Student: The target is a TetR family transcriptional regulator from Nocardia: MTTPTRRPRGRPKQEGLAEQRREQIVQAAYEVFTEQGYRATTVSEIARHAGVGQGTVYRYFDSKVEILREVFDWSAQRGFTALDLEKLAAPVDSFAELSDRIRNLADALTELADQDPRLLKLLAVEASAADPELQQRVVGLEQMLASRIAEALAAGIDNGRIRSGVPARVYGHLLISLVLPGFTDMFYARMTPSLRARHAAAVSDLLERALRNGTAP

The starting design is a minibinder: MEFGLSESLIKRVIRSVKRLVGVDPTQELILLRIISHMSRYASPEEVNKMLEAMLKSKNIFDFLEKMAKQFKKSNKESAEMLKVVFEAFKSKS

Modelled complex:
């Protein structure tokens, strides 16, 4: 039985090899976690999949949950590269522009979920259940996205292009609750393309009604 | 789990949502996503109250109204969001 190690103790000249080995382990963990789930996975299985000894894994990571945190960061970074957060926050000048942006965001998030539905379950459900720190990271990510939408809407309200009695912050959270993948994608992502298209349209219609109902007649 | 829904609880939530909205899978998915969002911000006590409201409510409007009232003091943002959803659903009919 081996005790976890905190980090590699190798010489500085092997930094490139150590980083390469670390990434190899993270990718192996991603594959094993998404295939069989976090709870069912052992560090020994990750090591075997990576082609390294279990002791080698513990040289880079203290625990299975630290490996999961790295998989989360690695996956989130790739997912958010596909989203343009500055463009998400850009002011909207009309209700039609906001509606189009919401539809595009929903489509992009749906496409990410469809590419790897097992990853979505891992990140949105299993990681949050396994680790309070990861749950806080998910909440923080959700709040950041809601803030970007609220920023776009608030700018349109402030310049008189959009009228809304609903605070921009509330609308931002409503939008993100409707478009951000979560446990619903265990259910939603298995649906037919036709149902997904109808859901995206219904989300857009709901948000348009919410904004319209929040304005004076 | 304190800050989210466990897998077994998720299955119970899905069954309750299907009862509240009937056979409309679009409304089902919308409500499930709203509940998922709220559960990330809710205390364990608030999650339990949400489950009780699901069991006691006759339909989606009854449920949304109960939840907005229950969260009004503890989570004003969620209560406001639920009222917006209620009005949006109502105006469609």
């Amino acid at each position: 039985m081996t005790t976890p190690t905190r980090r590699p103790r190798g010489r500085p000249k092997q930094e490139g090899l150590a980083e390469q080995r670390r990434e190899q382990i993270v990718q192996a963990a991603y594959e094993v976690f998404t295939e069989q789930g976090y709870r069912a996975t052992t560090v020994s299985e990750i090591a075997r999949h990576a082609g390294v000894g279990q002791g080698t894994v513990y040289r880079y990571f203290d625990s299975k949950v630290e490996i999961l945190r790295e998989v989360f960061d690695w996956s989130a970074q790739r997912g958010f590269t596909a989203l343009d957060l500055e463009k998400l926050a850009a002011p909207v000048d009309s209700f039609a522009e906001l509606s189009d942006r919401i539809r595009n965001l929903a489509d992009a998030l749906t496409e990410l979920a469809d590419q790897d539905p097992r990853l979505l379950k891992l990140l949105a459900v299993e990681a949050s259940a396994a680790d309070p720190e990861l749950q806080q990271r998910v909440v923080g990510l959700e709040q950041m996205l809601a803030s970007r939408i609220a920023e776009a809407l608030a700018a349109g309200i402030d310049n008189g292009r959009i009228r809304s009695g609903v605070p921009a912050r509330v609308y931002g959270h409503l939008l993100i609750s409707l478009v951000l993948p979560g446990f619903t994608d265990m259910f939603y992502a298995r649906m037919t393309p036709s149902l997904r298209a109808r859901h995206a349209a219904a989300v857009s219609d709901l948000l348009e009604r919410a904004l319209r109902n929040g304005t004076a007649p | 789990m304190e800050f989210g829904l466990s897998e077994s609880l998720i299955k119970r939530v899905i069954r309750s949502v299907k009862r509240l909205v009937g056979v409309d899978p679009t409304q089902e998915l919308i409500l499930l996503r709203i509940i998922s969002h709220m559960s990330r911000y809710a205390s364990p006590e608030e999650v339990n109250k949400m489950l009780e409201a699901m069991l006691k409510s006759k339909n989606i409007f009854d449920f949304l109204e109960k939840m907005a009232k229950q969260f009004k003091k503890s989570n004003k943002e969620s209560a406001e969001m639920l009222k917006v959803v209620f009005e949006a659903f109502k105006s469609k009919s």

How does it sit?

Tutor: The binder's helix 2 runs along target Leu178 and Phe183, with binder Arg33 and Arg40 forming salt bridges to target Asp185 and Glu142. Helix 1 and the opening loop also touch Phe183, while helix 5 covers target Val170, Leu174 and Leu206. All structures and binding effects here are computed, not measured. Each variant is compared with the reference, the best design so far.

Student: Does changing the binder's isoleucine 10 to alanine, isoleucine 14 to arginine and serine 36 to valine weaken binding?

Tutor: Yes, predicted binding is far weaker, with no reliable pose. All three original residues touch target Phe183, though Ile14 only grazes it. Ile10 also meets target Val125, and alanine is probably too short to fill that greasy space.

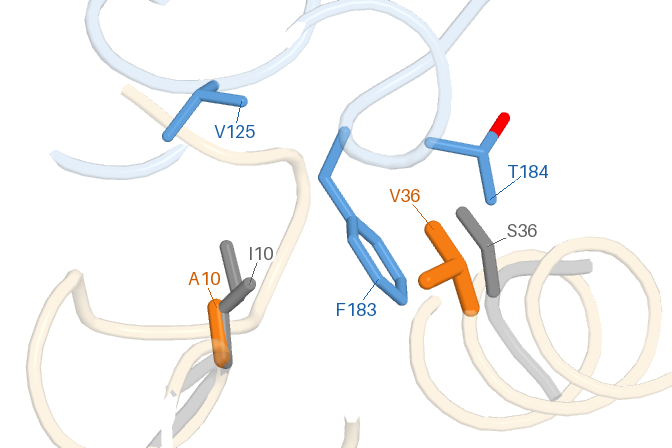
Isoleucine 10 to alanine and serine 36 to valine, overlaid on the earlier pose near target Val125, Phe183 and Thr184, with old side chains gray, new ones orange and target residues blue. Each close-up shows one of several predicted models, with close polar atoms joined by dashes; some don't hold up in repeat predictions, and the text doesn't count them.

Student: What is the expected effect of glutamate 28 to aspartate, leucine 32 to tryptophan and methionine 81 to alanine?

Tutor: Binding is expected to fall sharply, and the placement becomes uncertain. Glu28 has no steady partner, but tryptophan may crowd Leu32's spot against target Phe183 and Thr184, while alanine may leave a hollow by target His173 and Leu174.

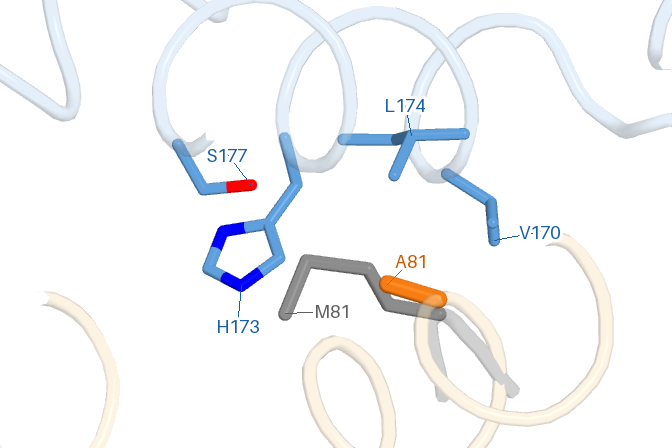
Methionine 81 to alanine, near target Val170, His173, Leu174 and Ser177.

Student: How would you classify isoleucine 10 to glutamate, proline 25 to methionine and valine 84 to threonine?

Tutor: Strongly detrimental in the prediction, with no trustworthy pose. Pro25 rests on target Leu195, and Val84 on target Val166 and Ala210. Putting a charge at 10 and a hydroxyl at 84 plausibly costs water contacts that these nonpolar patches cannot repay.

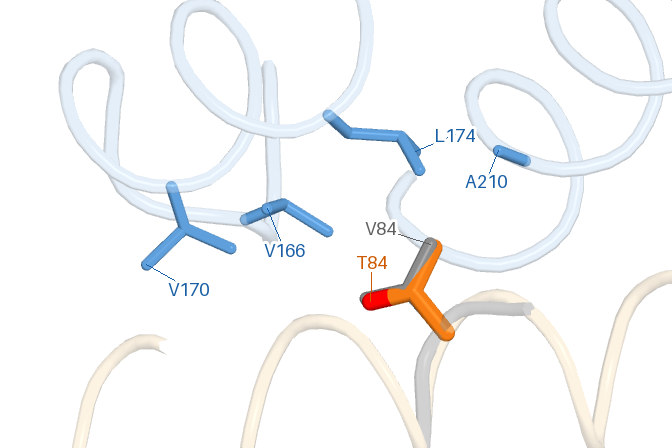
Valine 84 to threonine, near target Val166, Val170, Leu174 and Ala210.

Student: Does binding survive glutamate 28 to arginine, leucine 29 to tryptophan and arginine 40 to leucine?

Tutor: No, it is predicted to weaken greatly, and no clear pose emerges. Leucine cannot keep Arg40's salt bridge to target Glu142, and tryptophan may not fit where Leu29 meets target Met191 and His199.

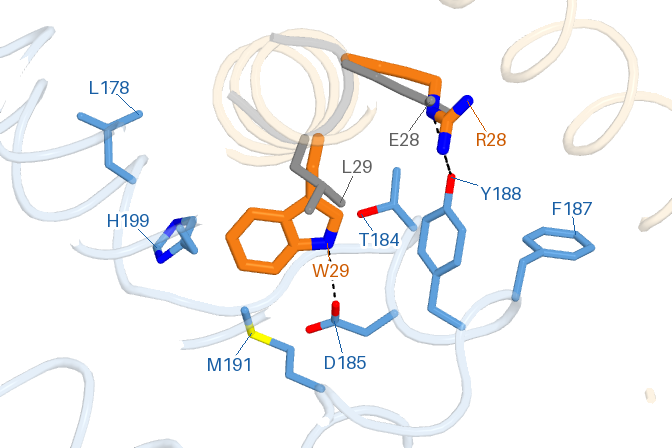
Leucine 29 to tryptophan and glutamate 28 to arginine, near target Asp185, Tyr188, Met191 and His199.

Student: Is the variant with glutamate 2 to asparagine, phenylalanine 3 to leucine and leucine 5 to serine a stronger binder?

Tutor: Yes, it is predicted to be stronger, and it becomes the reference. Position 3 gives up its packing and backbone hydrogen bond with target Gln135 and takes over from Leu5 against target Phe183. Asn2 and Ser5 only brush target Ser128 and Ala129. Binder Glu7 gains target Phe187 and Ile10 gains target Thr184, suggesting that helix 1 settles differently. No single replacement can be credited.

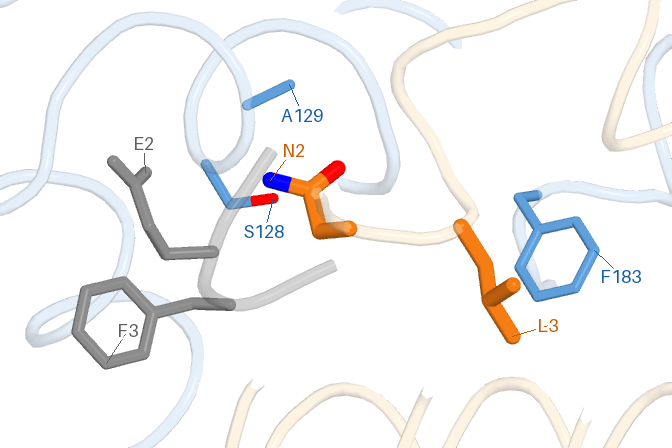
Phenylalanine 3 to leucine and glutamate 2 to asparagine, with the old binder overlaid on the new pose near target Ser128, Ala129 and Phe183.

Student: Would leucine 32 to arginine, serine 36 to glutamate and tyrosine 41 to arginine be an upgrade?

Tutor: No, a large predicted downgrade. Arg32 loses leucine's hold on target Thr184 and Tyr188. Arg41 only skims the area where tyrosine lies against target Val139, Gln143 and His173. Glu36 still meets target Phe183, but binder Leu3, Ile10 and Ile14 each lose a contact. Charged side chains seem to pack poorly here.

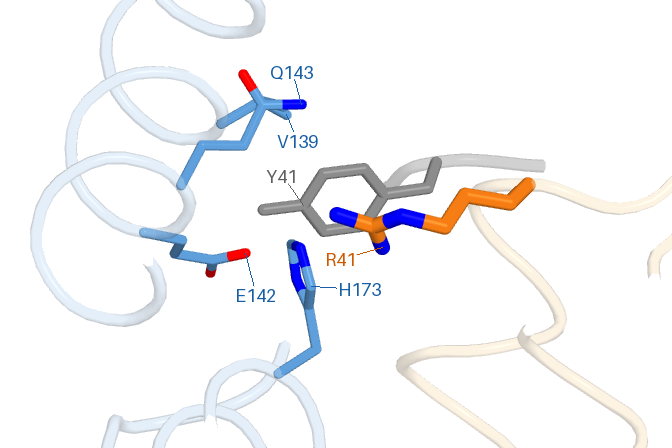
Tyrosine 41 to arginine, near target Val139, Glu142, Gln143 and His173.

Student: Do leucine 3 to valine, glycine 4 to threonine and isoleucine 10 to phenylalanine make a weaker binder?

Tutor: Yes, much weaker by prediction. Phe10 keeps isoleucine's partners, target Phe183, Thr184 and Phe187, but positions 3 and 4 let go of the target. Binder Ile14 and Ser36 also lose their packing, so the shorter Val3 or bulkier Phe10 may unsettle the area.

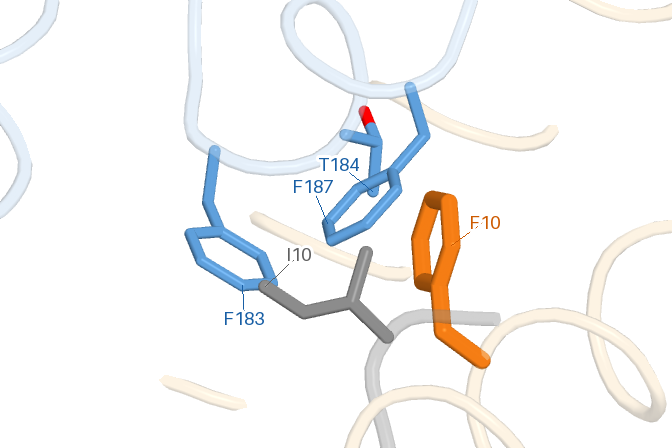
Isoleucine 10 to phenylalanine, near target Phe183, Thr184 and Phe187.

Student: What should I expect from isoleucine 10 to leucine, arginine 33 to tyrosine and histidine 37 to glutamine?

Tutor: A steep drop in predicted binding, without a dependable pose. Ile10 and His37, which rests on target Ser177, change modestly. My main suspect is Arg33: it hydrogen-bonds to the backbone of target Leu178 and pairs with Asp185, and uncharged tyrosine cannot do both.

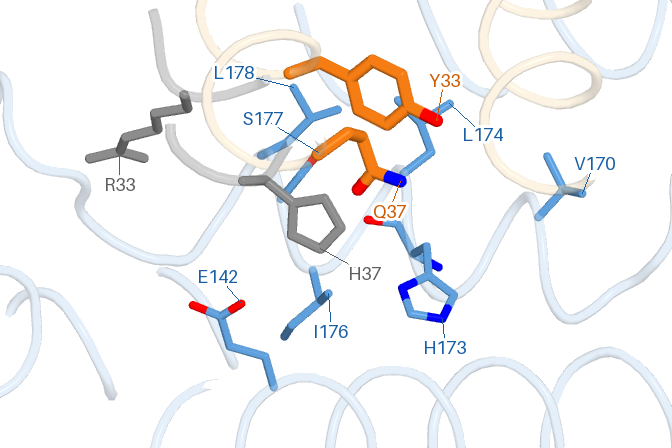
Arginine 33 to tyrosine and histidine 37 to glutamine, overlaid on the earlier pose near target His173, Ser177 and Leu178.

Student: Are isoleucine 10 to valine, glutamate 77 to glutamine and valine 84 to glutamine enhancing, neutral or detrimental?

Tutor: Very detrimental, as modelled, with the pose left unresolved. Valine shortens position 10, Gln77 forfeits the salt bridge to target Arg169, and Gln84 brings a polar amide to target Val166 and Ala210. Their separate costs are unknown.

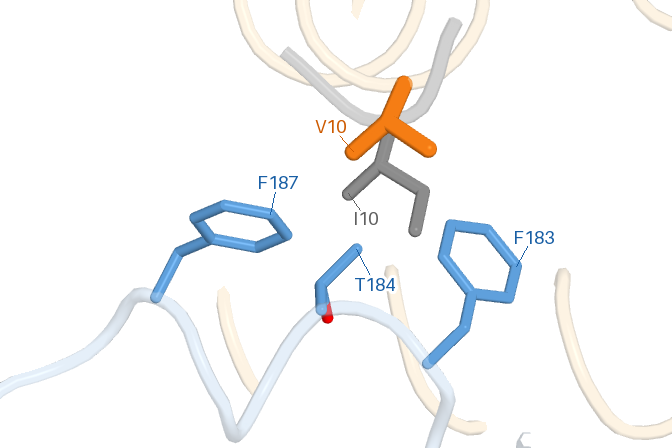
Isoleucine 10 to valine, overlaid on the earlier pose near target Phe183, Thr184 and Phe187.

Student: Does binding stay intact with isoleucine 30 to valine, arginine 33 to tyrosine and lysine 92 to aspartate?

Tutor: No, computed binding falls heavily, and no convincing pose remains. Ile30 lies against target Leu178 and Ala202, and Lys92 against target Arg209. Aspartate might suit that arginine, but Tyr33 again removes a salt bridge, and valine probably packs less fully.

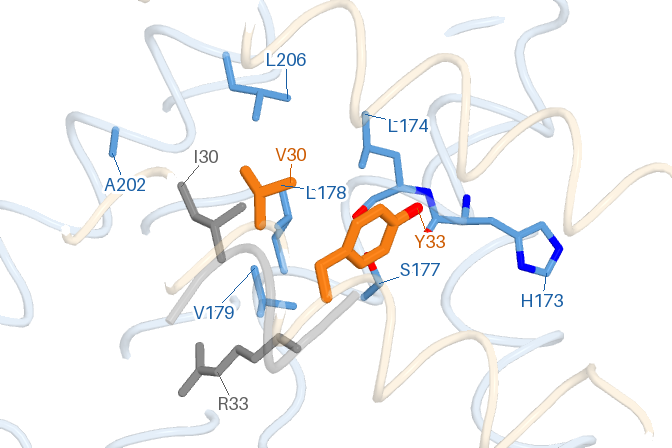
Arginine 33 to tyrosine and isoleucine 30 to valine, overlaid on the earlier pose near target Leu178, Ala202 and Leu206.

Student: Do asparagine 2 to serine, isoleucine 10 to arginine and isoleucine 14 to lysine give a stronger binder?

Tutor: No, a weaker one is predicted, though it still docks. Ser2 makes no steady contact. Lys14 adds target Tyr188 and a hydrogen bond to the backbone of target Phe187, but Arg10 trades target Phe183 and Thr184 for Met186. Binder Glu7, Glu28 and Tyr41 also lose packing, and the gains apparently fall short.

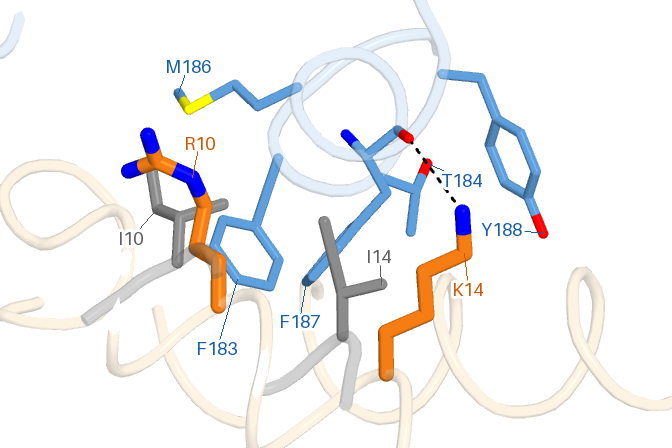
Isoleucine 10 to arginine and isoleucine 14 to lysine, near target Phe183, Met186, Phe187 and Tyr188.

Student: Suppose someone swaps in lysine 11 to isoleucine, glutamate 28 to threonine and isoleucine 34 to glutamine. Is that an upgrade?

Tutor: No, a major predicted downgrade, with no settled pose. In the reference, Lys11 touches target Phe187 and Glu28 hydrogen-bonds to target Tyr188, which threonine may not reach. Glutamine is also a likely mismatch for Ile34's greasy partner, target Leu178.

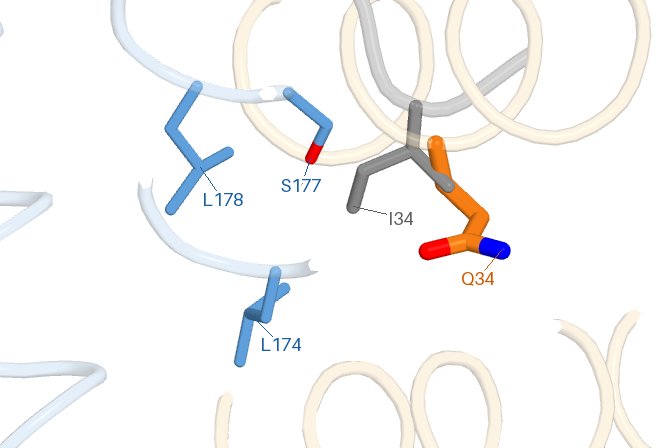
Isoleucine 34 to glutamine, overlaid on the earlier pose near target Leu174, Ser177 and Leu178.

Student: Is binding weaker with proline 25 to tryptophan, tyrosine 41 to threonine and methionine 81 to tryptophan?

Tutor: Yes, far weaker in the prediction, and the docking is uncertain. Pro25 only grazes target Leu195 and Arg198. Threonine probably cannot span the surface that Tyr41 covers, and tryptophan may overfill Met81's place against target Leu174.

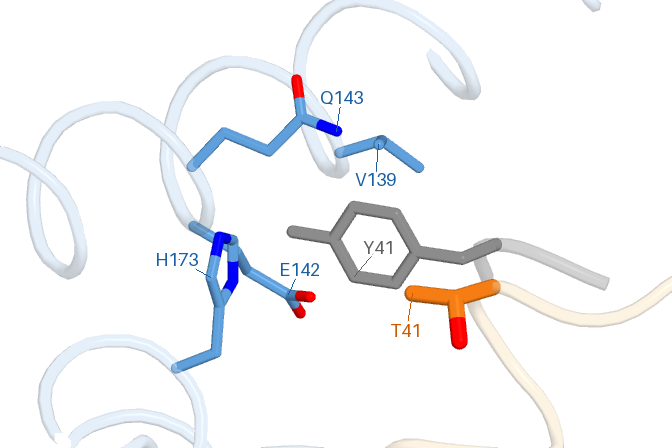
Tyrosine 41 to threonine, near target Val139, Glu142, Gln143 and His173.

Student: What is the expected effect of isoleucine 34 to phenylalanine, alanine 88 to isoleucine and phenylalanine 89 to leucine?

Tutor: Binding is expected to diminish greatly, with no reliable placement. Ile34 meets target Leu178, while Ala88 and Phe89 share target Leu206. All three stay hydrophobic, so shape is the likely problem.

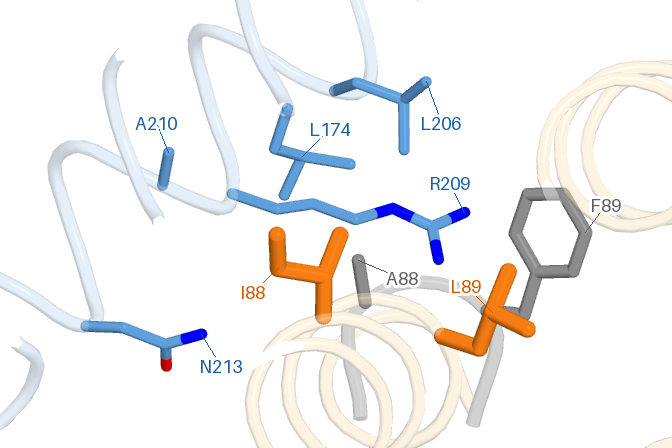
Alanine 88 to isoleucine and phenylalanine 89 to leucine, near target Leu174, Leu206 and Arg209.

Student: How do you classify asparagine 2 to glycine, leucine 3 to alanine and leucine 32 to isoleucine?

Tutor: As strongly detrimental to predicted affinity. Ile32 keeps target Thr184 and Tyr188, but Gly2 loses its light touch on target Ser128, and Ala3 leaves target Phe183. Shortening position 3 may matter, although these contacts hardly explain so large a loss.

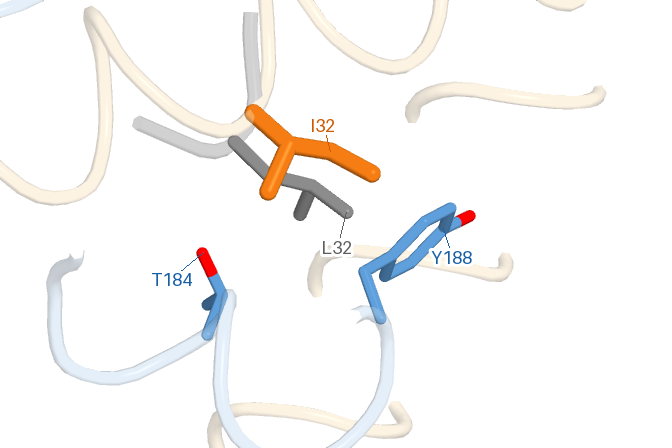
Leucine 32 to isoleucine, near target Thr184 and Tyr188.

Student: Does binding survive arginine 40 to glutamine, glutamate 77 to alanine and alanine 88 to leucine?

Tutor: No, it is predicted to weaken severely, leaving no credible pose. The salt bridges to target Glu142 and Arg169 both go, and leucine may crowd target Leu206.

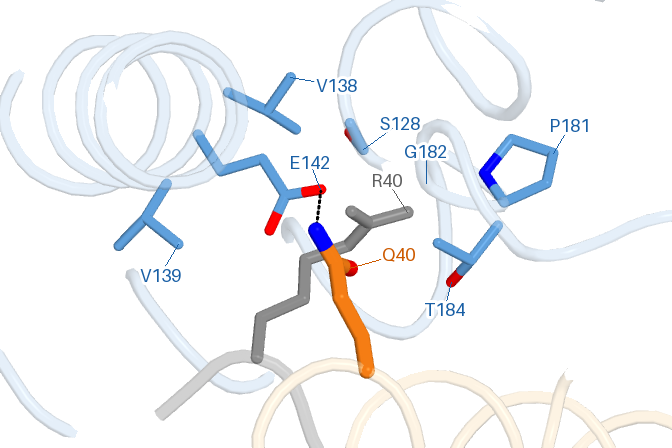
Arginine 40 to glutamine, near target Val138, Val139 and Glu142.

Student: Is the variant with aspartate 24 to asparagine, glutamate 77 to leucine and glutamate 87 to isoleucine stronger?

Tutor: Yes, stronger by prediction, and it becomes the reference. Leu77 gives up the salt bridge but packs against target Arg169, Val170 and His173, so hydrophobic coverage may compensate in a way glutamine or alanine would not. Neither Asn24 nor Ile87 holds the target, and Glu87's hydrogen bond to target Asn213 disappears. Binder Glu28 gains a salt bridge to target Arg190, while Ile10 leaves target Phe183. The credit belongs to the set.

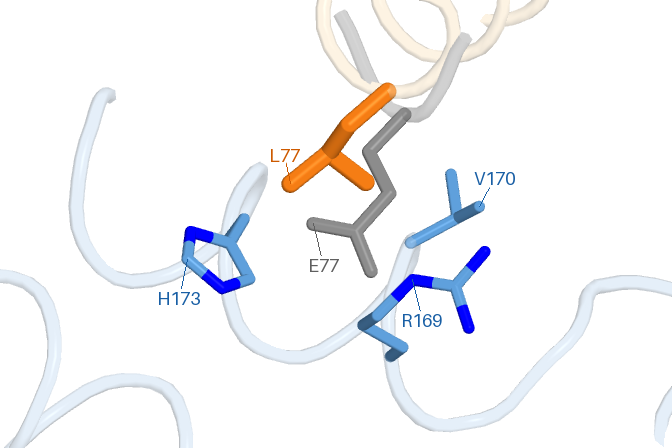
Glutamate 77 to leucine, near target Arg169, Val170 and His173.

Student: Which design is best overall?

Tutor: This last reference, carrying Asn2, Leu3, Ser5, Asn24, Leu77 and Ile87: MNLGSSESLIKRVIRSVKRLVGVNPTQELILLRIISHMSRYASPEEVNKMLEAMLKSKNIFDFLEKMAKQFKKSNKLSAEMLKVVFIAFKSKS

Its predicted binding is far better than the starting design's, and its modelled interface is confident.

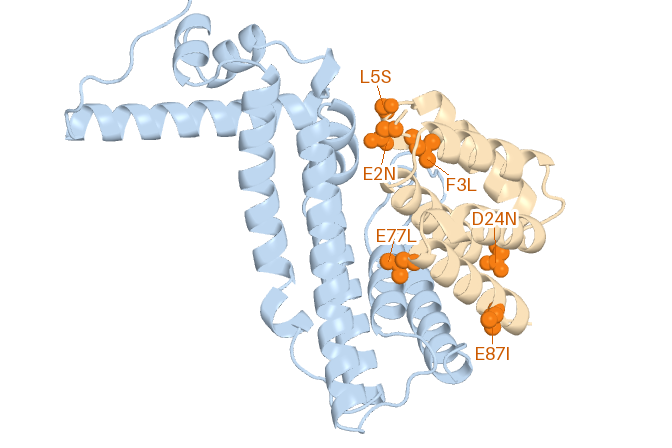
The final complex, with the target pale blue, the binder pale orange and side chains that differ from the start as orange spheres.

Student: What does this target want from a binder?

Tutor: Every variant combines replacements, so advice on single positions is inference. The predictions favor medium-sized hydrophobic side chains at binder positions 10, 14, 29 and 32, against target Thr184, Phe187 and Tyr188, and at 30 and 34, against target Leu178. On helix 5 they favor Leu77, Met81 and Val84 over target Val166, Val170, His173 and Leu174, with a small Ala88 beside target Leu206.

For polar anchors, they favor Arg33 facing target Asp185 and the nearby backbone, Arg40 and Tyr41 facing target Glu142, and Glu28 facing target Tyr188 and Arg190. They disfavor removing those arginines, shortening Leu3 or Tyr41, putting polar groups at 10, 34 or 84, and adding bulk at 29, 32, 81 or 88.